# Shaping a nanobody against an Enterococcaceae UPF0310 protein

The target was CBF30_03365, a UPF0310 protein from Enterococcaceae. The site was a patch made mostly of loops, with short stretches of helix and strand, and the binder was a nanobody (VHH).

Target sequence: MNATRYWIGVASYDHVSTGVKQQFCQVCHGKSTPLNRMNTGDWLIYYSPKYHFKDSEPYQHFTALGQILDAAAYQVEMAPHFLPFRRDVRYRKNITPLALSFVQQHPLWSEYQSRLRFGHFEIPHELFALIGKELTKYK

Starting nanobody: QVQLQESGGGLVQPGGSLRLSCAASGTISIENRAGWYRQAPGKERELVASIFKDDDTDYAESVEGRFTISRDNVKNTLYLQMNSLKPEDTAMYYCRDFRTNSWGQGTQVTVSS

Here is the predicted structure of the unmutated complex.
Amino acid sequence: MNATRYWIGVASYDHVSTGVKQQFCQVCHGKSTPLNRMNTGDWLIYYSPKYHFKDSEPYQHFTALGQILDAAAYQVEMAPHFLPFRRDVRYRKNITPLALSFVQQHPLWSEYQSRLRFGHFEIPHELFALIGKELTKYK
Amino acid sequence: QVQLQESGGGLVQPGGSLRLSCAASGTISIENRAGWYRQAPGKERELVASIFKDDDTDYAESVEGRFTISRDNVKNTLYLQMNSLKPEDTAMYYCRDFRTNSWGQGTQVTVSS
């Protein structure tokens, strides 16, 4: 029996919003390996640096919270020559996006800030609990 | 061999009702997570409703309050009750078993006067 793990994924908010509505996650330009690293029951938090991928204005909020479901990663066709992998997620409802600046105040975050460039990474329970509590604070 | 079979589609007037069924057979069981998607011409397939192993349900905002997903684990059958139908609900409706990523062939729902 494996301990629950906690992950951050990075995607623009419009992409995250589509995944929340369709109850899937897609990370790292659609690669399967990051999805396969997550176990059933693991938690995923999304961070959105921008509202739309091509925006010049930053957004920099945590935008979704969900639990990885008991299904393997699967491939879809989004466009000719773009066949990303996805994994099914049960997203929490009624979350309030949380500004990155709030999380930057926590001492532990400094060890993880640079990992945002990787697009998907594991975090300790303490950071997950901090971010998750604030995402679900107002219903 | 067909493992997910939708039925119950048809032509209905605005405000009407339809009940869709999805019979699962073979190795497919709808007791885990299962759901209904729809696809209108020229649009991407979208999740309409899903039911989880613990019987909790989730609905697209556009159908919440009008559609009800349910299942009968004895009959291995998933249902979608569609009330107060609107022309915007016109689409091919598909059932999906999430664990196996299995899909039916779909049933057409057409809402027009």

All structures and changes in binding were computed, not measured in the laboratory. Numbering runs sequentially along each chain, without an antibody scheme, and residues belong to the binder unless marked as the target's.

In the starting model, Arg33 of the CDR1 loop and Ser50 and Asp58 of CDR2 hydrogen-bonded to target Gln23. Framework Leu47 lay against target Gln22 and Gln23. Phe52 rested on target Leu69 and Arg90, while Asp54 and Asp56 formed salt bridges with that arginine and Asp58 with target Lys93. In CDR3, Arg96 paired with target Asp88 and Arg99 with target Asp70, while Phe98 lay against target Asp88 and Asn101 against target Tyr74. Each mutant was built on the best design so far and compared with it.

## Around target Gln23 and Asp88

The first mutant combined serine 50 to phenylalanine with arginine 96 to lysine, and it greatly underperformed the starting design in silico. The binder could not be placed with confidence. Phenylalanine cannot supply serine's hydrogen bond to target Gln23, and lysine offers target Asp88 a shorter reach than arginine, so either substitution could have been responsible.

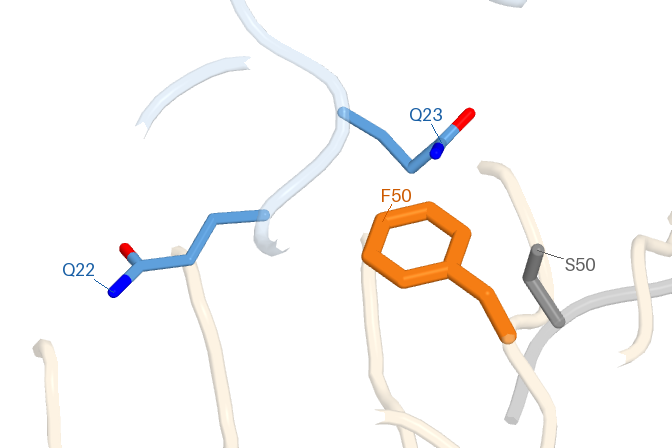
Serine 50 to phenylalanine near target Gln22 and Gln23, with the old side chain gray, the new one orange and target residues blue. The close-ups each come from a single predicted structure, whose polar contacts are dashed; a bond that most other predictions lack is treated as absent in the text.

Changing phenylalanine 98 to lysine gave a mutant that outperformed the starting design by a wide margin in silico, and it became the best design so far. The ring had rested against target Asp88, whereas the lysine hydrogen-bonded to target Gln23. Arg33 left that glutamine and bonded to the backbone of target Asp70. A flexible, positive side chain probably suited these polar, acidic surroundings better than a hydrophobic ring.

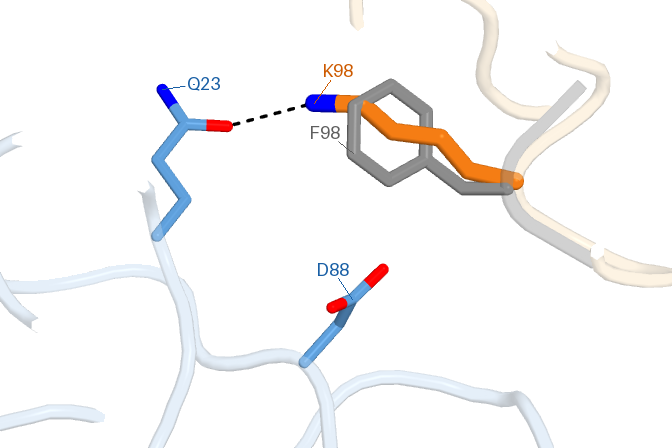
Phenylalanine 98 to lysine, with target Gln23 and Asp88.

With Lys98 in place, serine 50 to asparagine underperformed heavily in silico. Asparagine still hydrogen-bonded to target Gln23, but Lys98 no longer did. The larger amide may have disturbed the arrangement around their shared partner: a substitution can preserve its own contact while costing another residue one.

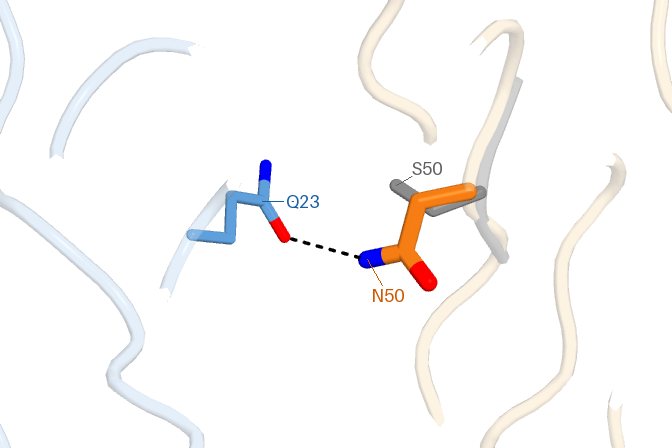
Serine 50 to asparagine beside target Gln23.

## CDR2 and the CDR3 flank

Phenylalanine 52 to leucine, together with aspartate 58 to proline, greatly underperformed in silico. Position 52 moved from target Arg90 to target Leu69. Proline only grazed target Gln23, losing the aspartate's hydrogen bond there and its salt bridge to target Lys93. The binder shifted, separating Leu47 from target Gln22 and breaking the bond from Ser50 to target Gln23. New contacts, including salt bridges from Glu44 to target Arg86 and from Lys98 to target Asp88, evidently did not compensate.

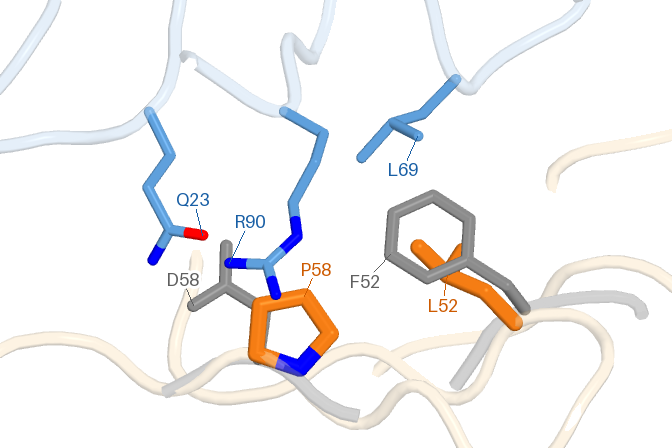
Phenylalanine 52 to leucine and aspartate 58 to proline near target Gln23, Leu69 and Arg90, with the old binder overlaid on the new pose.

Another mutant paired serine 50 to asparagine with aspartate 54 to glycine. It underperformed severely in silico, and no reliable binding geometry emerged. Glycine removed a carboxylate that had paired with target Arg90, but the asparagine had already been harmful alone, so the cost of the glycine remained unknown.

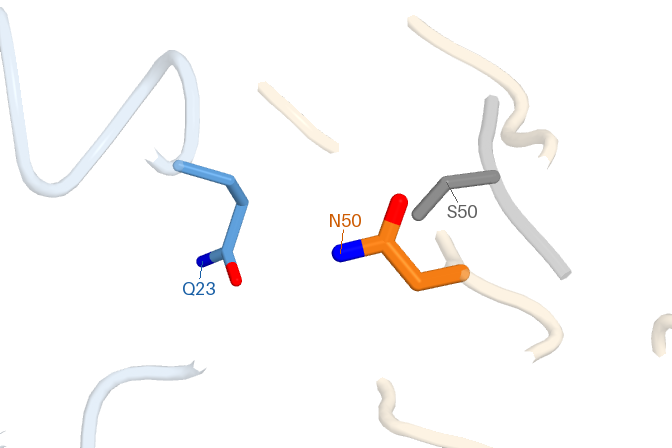
Serine 50 to asparagine in the double mutant, with target Gln23.

Asparagine 101 to tyrosine underperformed by a large margin in silico. The asparagine had lain against target Tyr74, whereas the mutant's placement was uncertain. Aromatic rings can stack, but only with suitable room and orientation, which this position may not have offered.

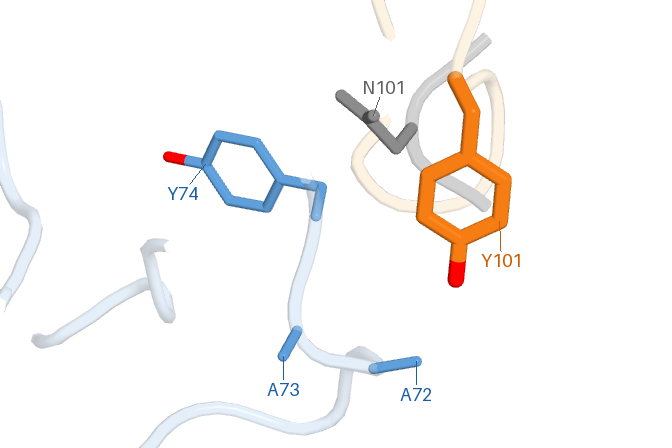
Asparagine 101 to tyrosine, overlaid on the earlier design's pose, with target Ala72, Ala73 and Tyr74.

When aspartate 54 to glutamine was combined with asparagine 101 to leucine, the mutant greatly underperformed in silico. The binder sat differently on the target. Neutral Gln54 found no lasting partner to replace target Arg90, and Leu101 lay against target Val76 instead of Tyr74. The lost charge, the added hydrophobic group or both may have driven the move.

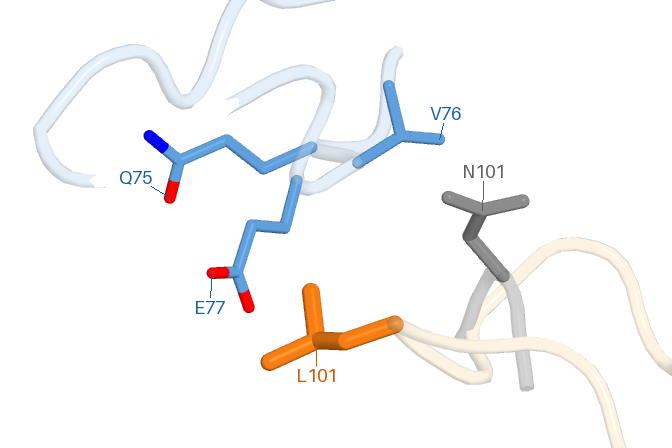
Asparagine 101 to leucine near target Gln75, Val76 and Glu77, with the old binder overlaid on the new pose.

The single substitution aspartate 56 to tyrosine underperformed sharply in silico. It replaced a salt-bridge partner of target Arg90 with a bulky neutral ring, and the complex could no longer be modelled reliably. Asp54 was still present, but apparently could not offset the lost charge or the extra bulk.

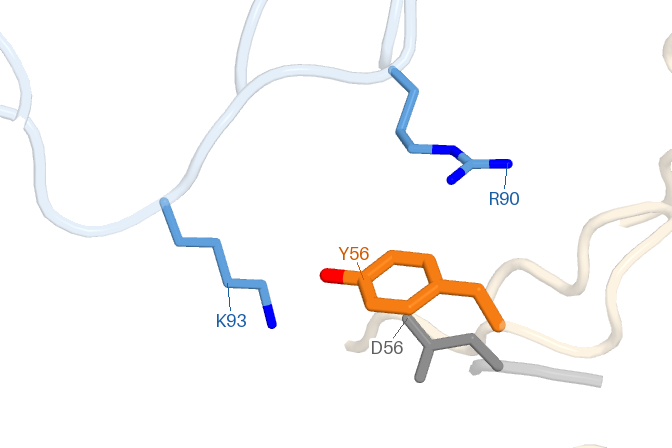
Aspartate 56 to tyrosine, with target Arg90 and Lys93.

Tested alone, phenylalanine 52 to leucine greatly underperformed in silico, leaving the binder's position unresolved. The phenylalanine had rested on target Arg90. A flat aromatic face can lie along an arginine and attract its positive charge, as branched leucine cannot, which suggests that hydrophobicity alone was insufficient here.

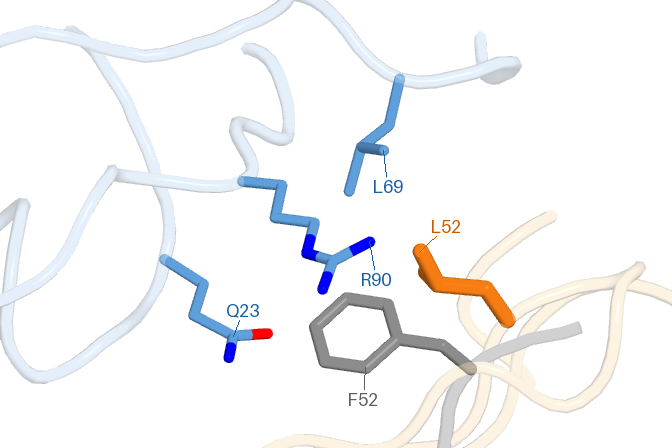
Phenylalanine 52 to leucine among target Gln23, Leu69 and Arg90.

## Around target Asp70, Leu69 and Gln23

Arginine 99 to serine performed about level with the best design so far in silico and was not carried forward. The arginine had formed a salt bridge with target Asp70, whereas serine scarcely reached target Asp70 and Ala71. Arg33 took up a salt bridge with the same aspartate, which may explain why the loss mattered so little.

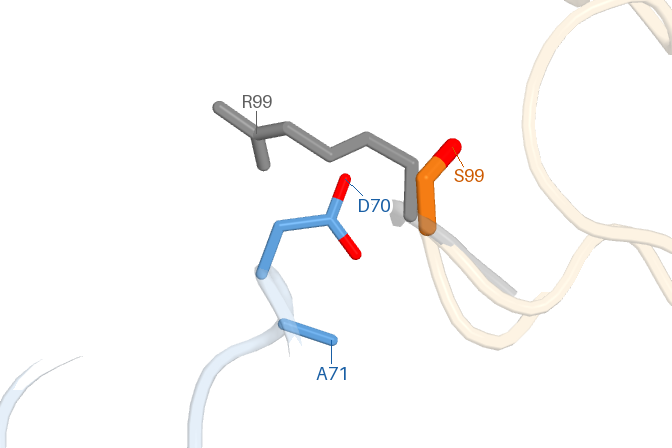
Arginine 99 to serine beside target Asp70 and Ala71.

Phenylalanine 52 to tryptophan outperformed the best design so far in silico and was retained alongside Lys98. Where phenylalanine had rested on target Arg90, tryptophan kept that contact and also covered target Gln23 and Leu69. Its broader ring probably preserved the aromatic face that leucine had lacked while filling more of the adjoining surface.

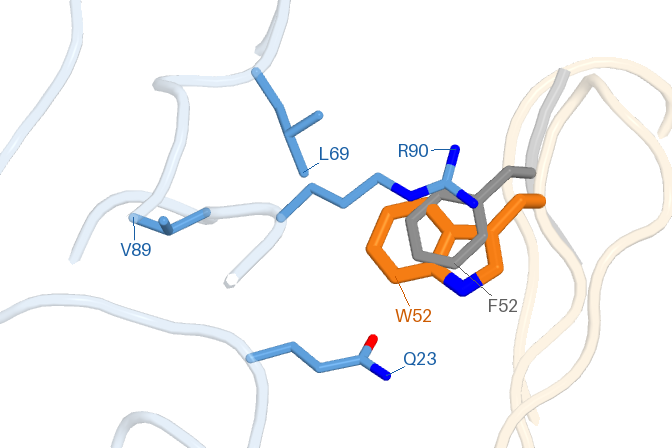
Phenylalanine 52 to tryptophan, with target Gln23, Leu69, Val89 and Arg90.

On this background, serine 50 to tyrosine underperformed heavily in silico. Tyrosine pressed against target Gln23 without reproducing serine's hydrogen bond, and a new salt bridge from Asp56 to target Lys93 did not rescue the mutant. Both side chains carry a hydroxyl, but tyrosine presumably held it too far from the backbone to serve the same role.

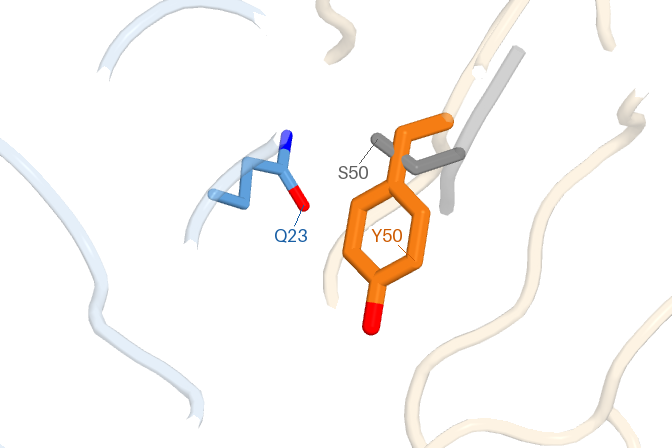
Serine 50 to tyrosine next to target Gln23.

The mutant carrying arginine 99 to asparagine underperformed in silico. In the best design so far, Arg99 now only brushed target Asp70 and Ala71, and asparagine did the same. These contacts did not explain the result, and loss of charge was an incomplete explanation because serine had been tolerated earlier.

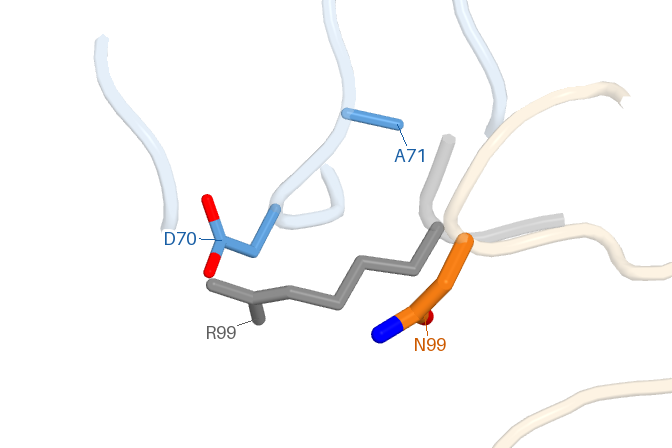
Arginine 99 to asparagine, with target Asp70 and Ala71.

## Target Arg90, Asp88 and their surroundings

Combining aspartate 56 to valine with asparagine 101 to phenylalanine produced a mutant that greatly underperformed in silico. No dependable model of the complex resulted. Valine could not form the salt bridge to target Arg90, and phenylalanine put a large ring where a small amide had met target Tyr74. Both positions had been sensitive to single substitutions, so either could have contributed.

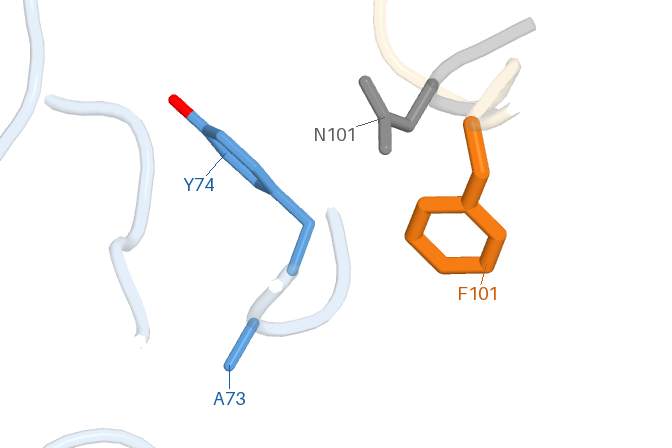
Asparagine 101 to phenylalanine, overlaid on the earlier design's pose, with target Ala73 and Tyr74.

Serine 50 to glycine with aspartate 54 to tyrosine underperformed by a wide margin in silico, and the binder's orientation was uncertain. The pair removed both the hydroxyl that bonded to target Gln23 and a charge facing target Arg90. Their effects could not be separated.

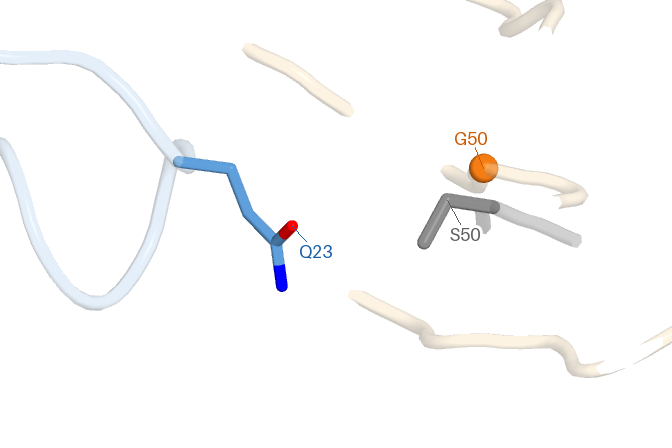
Serine 50 to glycine near target Gln23.

Arginine 96 to glutamine underperformed severely in silico, giving no trustworthy placement of the binder. Glutamine is polar and fairly long, but it cannot reproduce arginine's salt bridge with target Asp88. Because this substitution was made alone, it pointed to that pairing as a likely anchor of the interface.

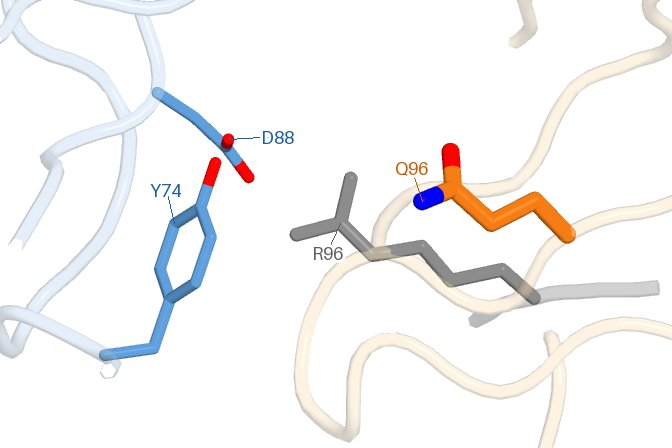
Arginine 96 to glutamine, with target Tyr74 and Asp88.

Arginine 33 to asparagine, together with lysine 98 to arginine, outperformed the best design so far in silico, and both were kept. Asn33 lay against target Leu69, as the arginine had. Arg98 preserved the hydrogen bond to target Gln23 and added a salt bridge to target Asp88. The ability of its broad guanidinium group to engage both partners was a plausible cause, although neither substitution was tested alone.

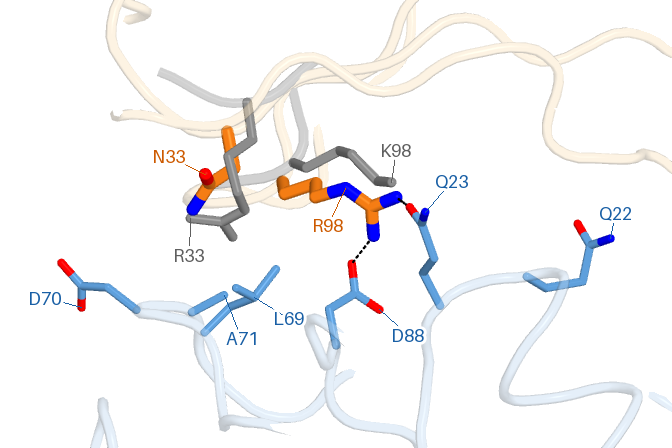
Lysine 98 to arginine and arginine 33 to asparagine, with target Gln23, Leu69, Asp70, Asp88 and neighbours.

Asparagine 33 to serine roughly matched the best design so far in silico and was not adopted. The shorter serine made only glancing contact with target Leu69, where asparagine had rested more fully. Close packing from position 33 therefore seemed to contribute little.

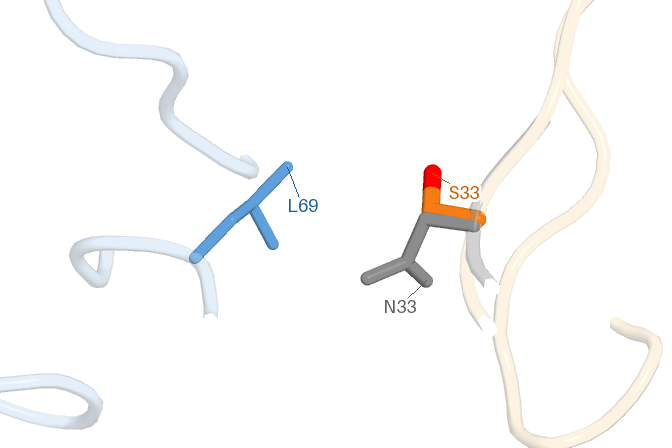
Asparagine 33 to serine beside target Leu69.

## The interface as a whole

The best design overall differed from the start by arginine 33 to asparagine, phenylalanine 52 to tryptophan and phenylalanine 98 to arginine. It greatly outperformed the starting nanobody in silico, and its interface was predicted with confidence.

Final nanobody: QVQLQESGGGLVQPGGSLRLSCAASGTISIENNAGWYRQAPGKERELVASIWKDDDTDYAESVEGRFTISRDNVKNTLYLQMNSLKPEDTAMYYCRDRRTNSWGQGTQVTVSS

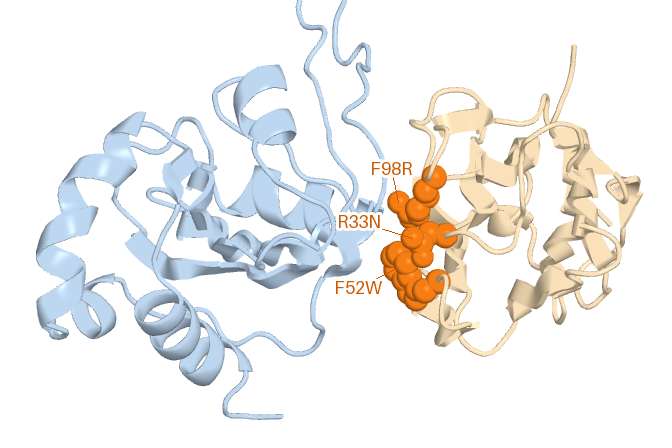
The final complex, with the target pale blue, the binder pale orange and side chains that differ from the start as orange spheres.

The predictions favored a binder that surrounded target Gln23 with well-fitted partners. Position 50 did best with the small hydroxyl of serine, and position 52 with a broad aromatic ring, tryptophan, spanning target Gln23, Leu69 and Arg90. Position 98 favored a long, positive side chain, with arginine reaching both target Gln23 and Asp88. Leu47 added packing and a backbone hydrogen bond to target Gln22, although it was never varied.

Beyond this centre, the predictions favored complementary charges: Arg96 opposite target Asp88, Asp54 and Asp56 opposite target Arg90, and Asp58 opposite target Lys93. The evidence was clearest for Arg96 and Asp56, since the others were changed only in combination. A compact asparagine suited position 101 beside target Tyr74. Positions 33 and 99 were more forgiving and each accepted serine, though asparagine at 99 was unfavorable.

For predicted binding, the changes to avoid were enlarging Ser50, removing the aromatic ring at 52, returning phenylalanine to 98, placing a bulky side chain at 101, and putting neutral residues in place of the charged partners of target Arg90 and Asp88.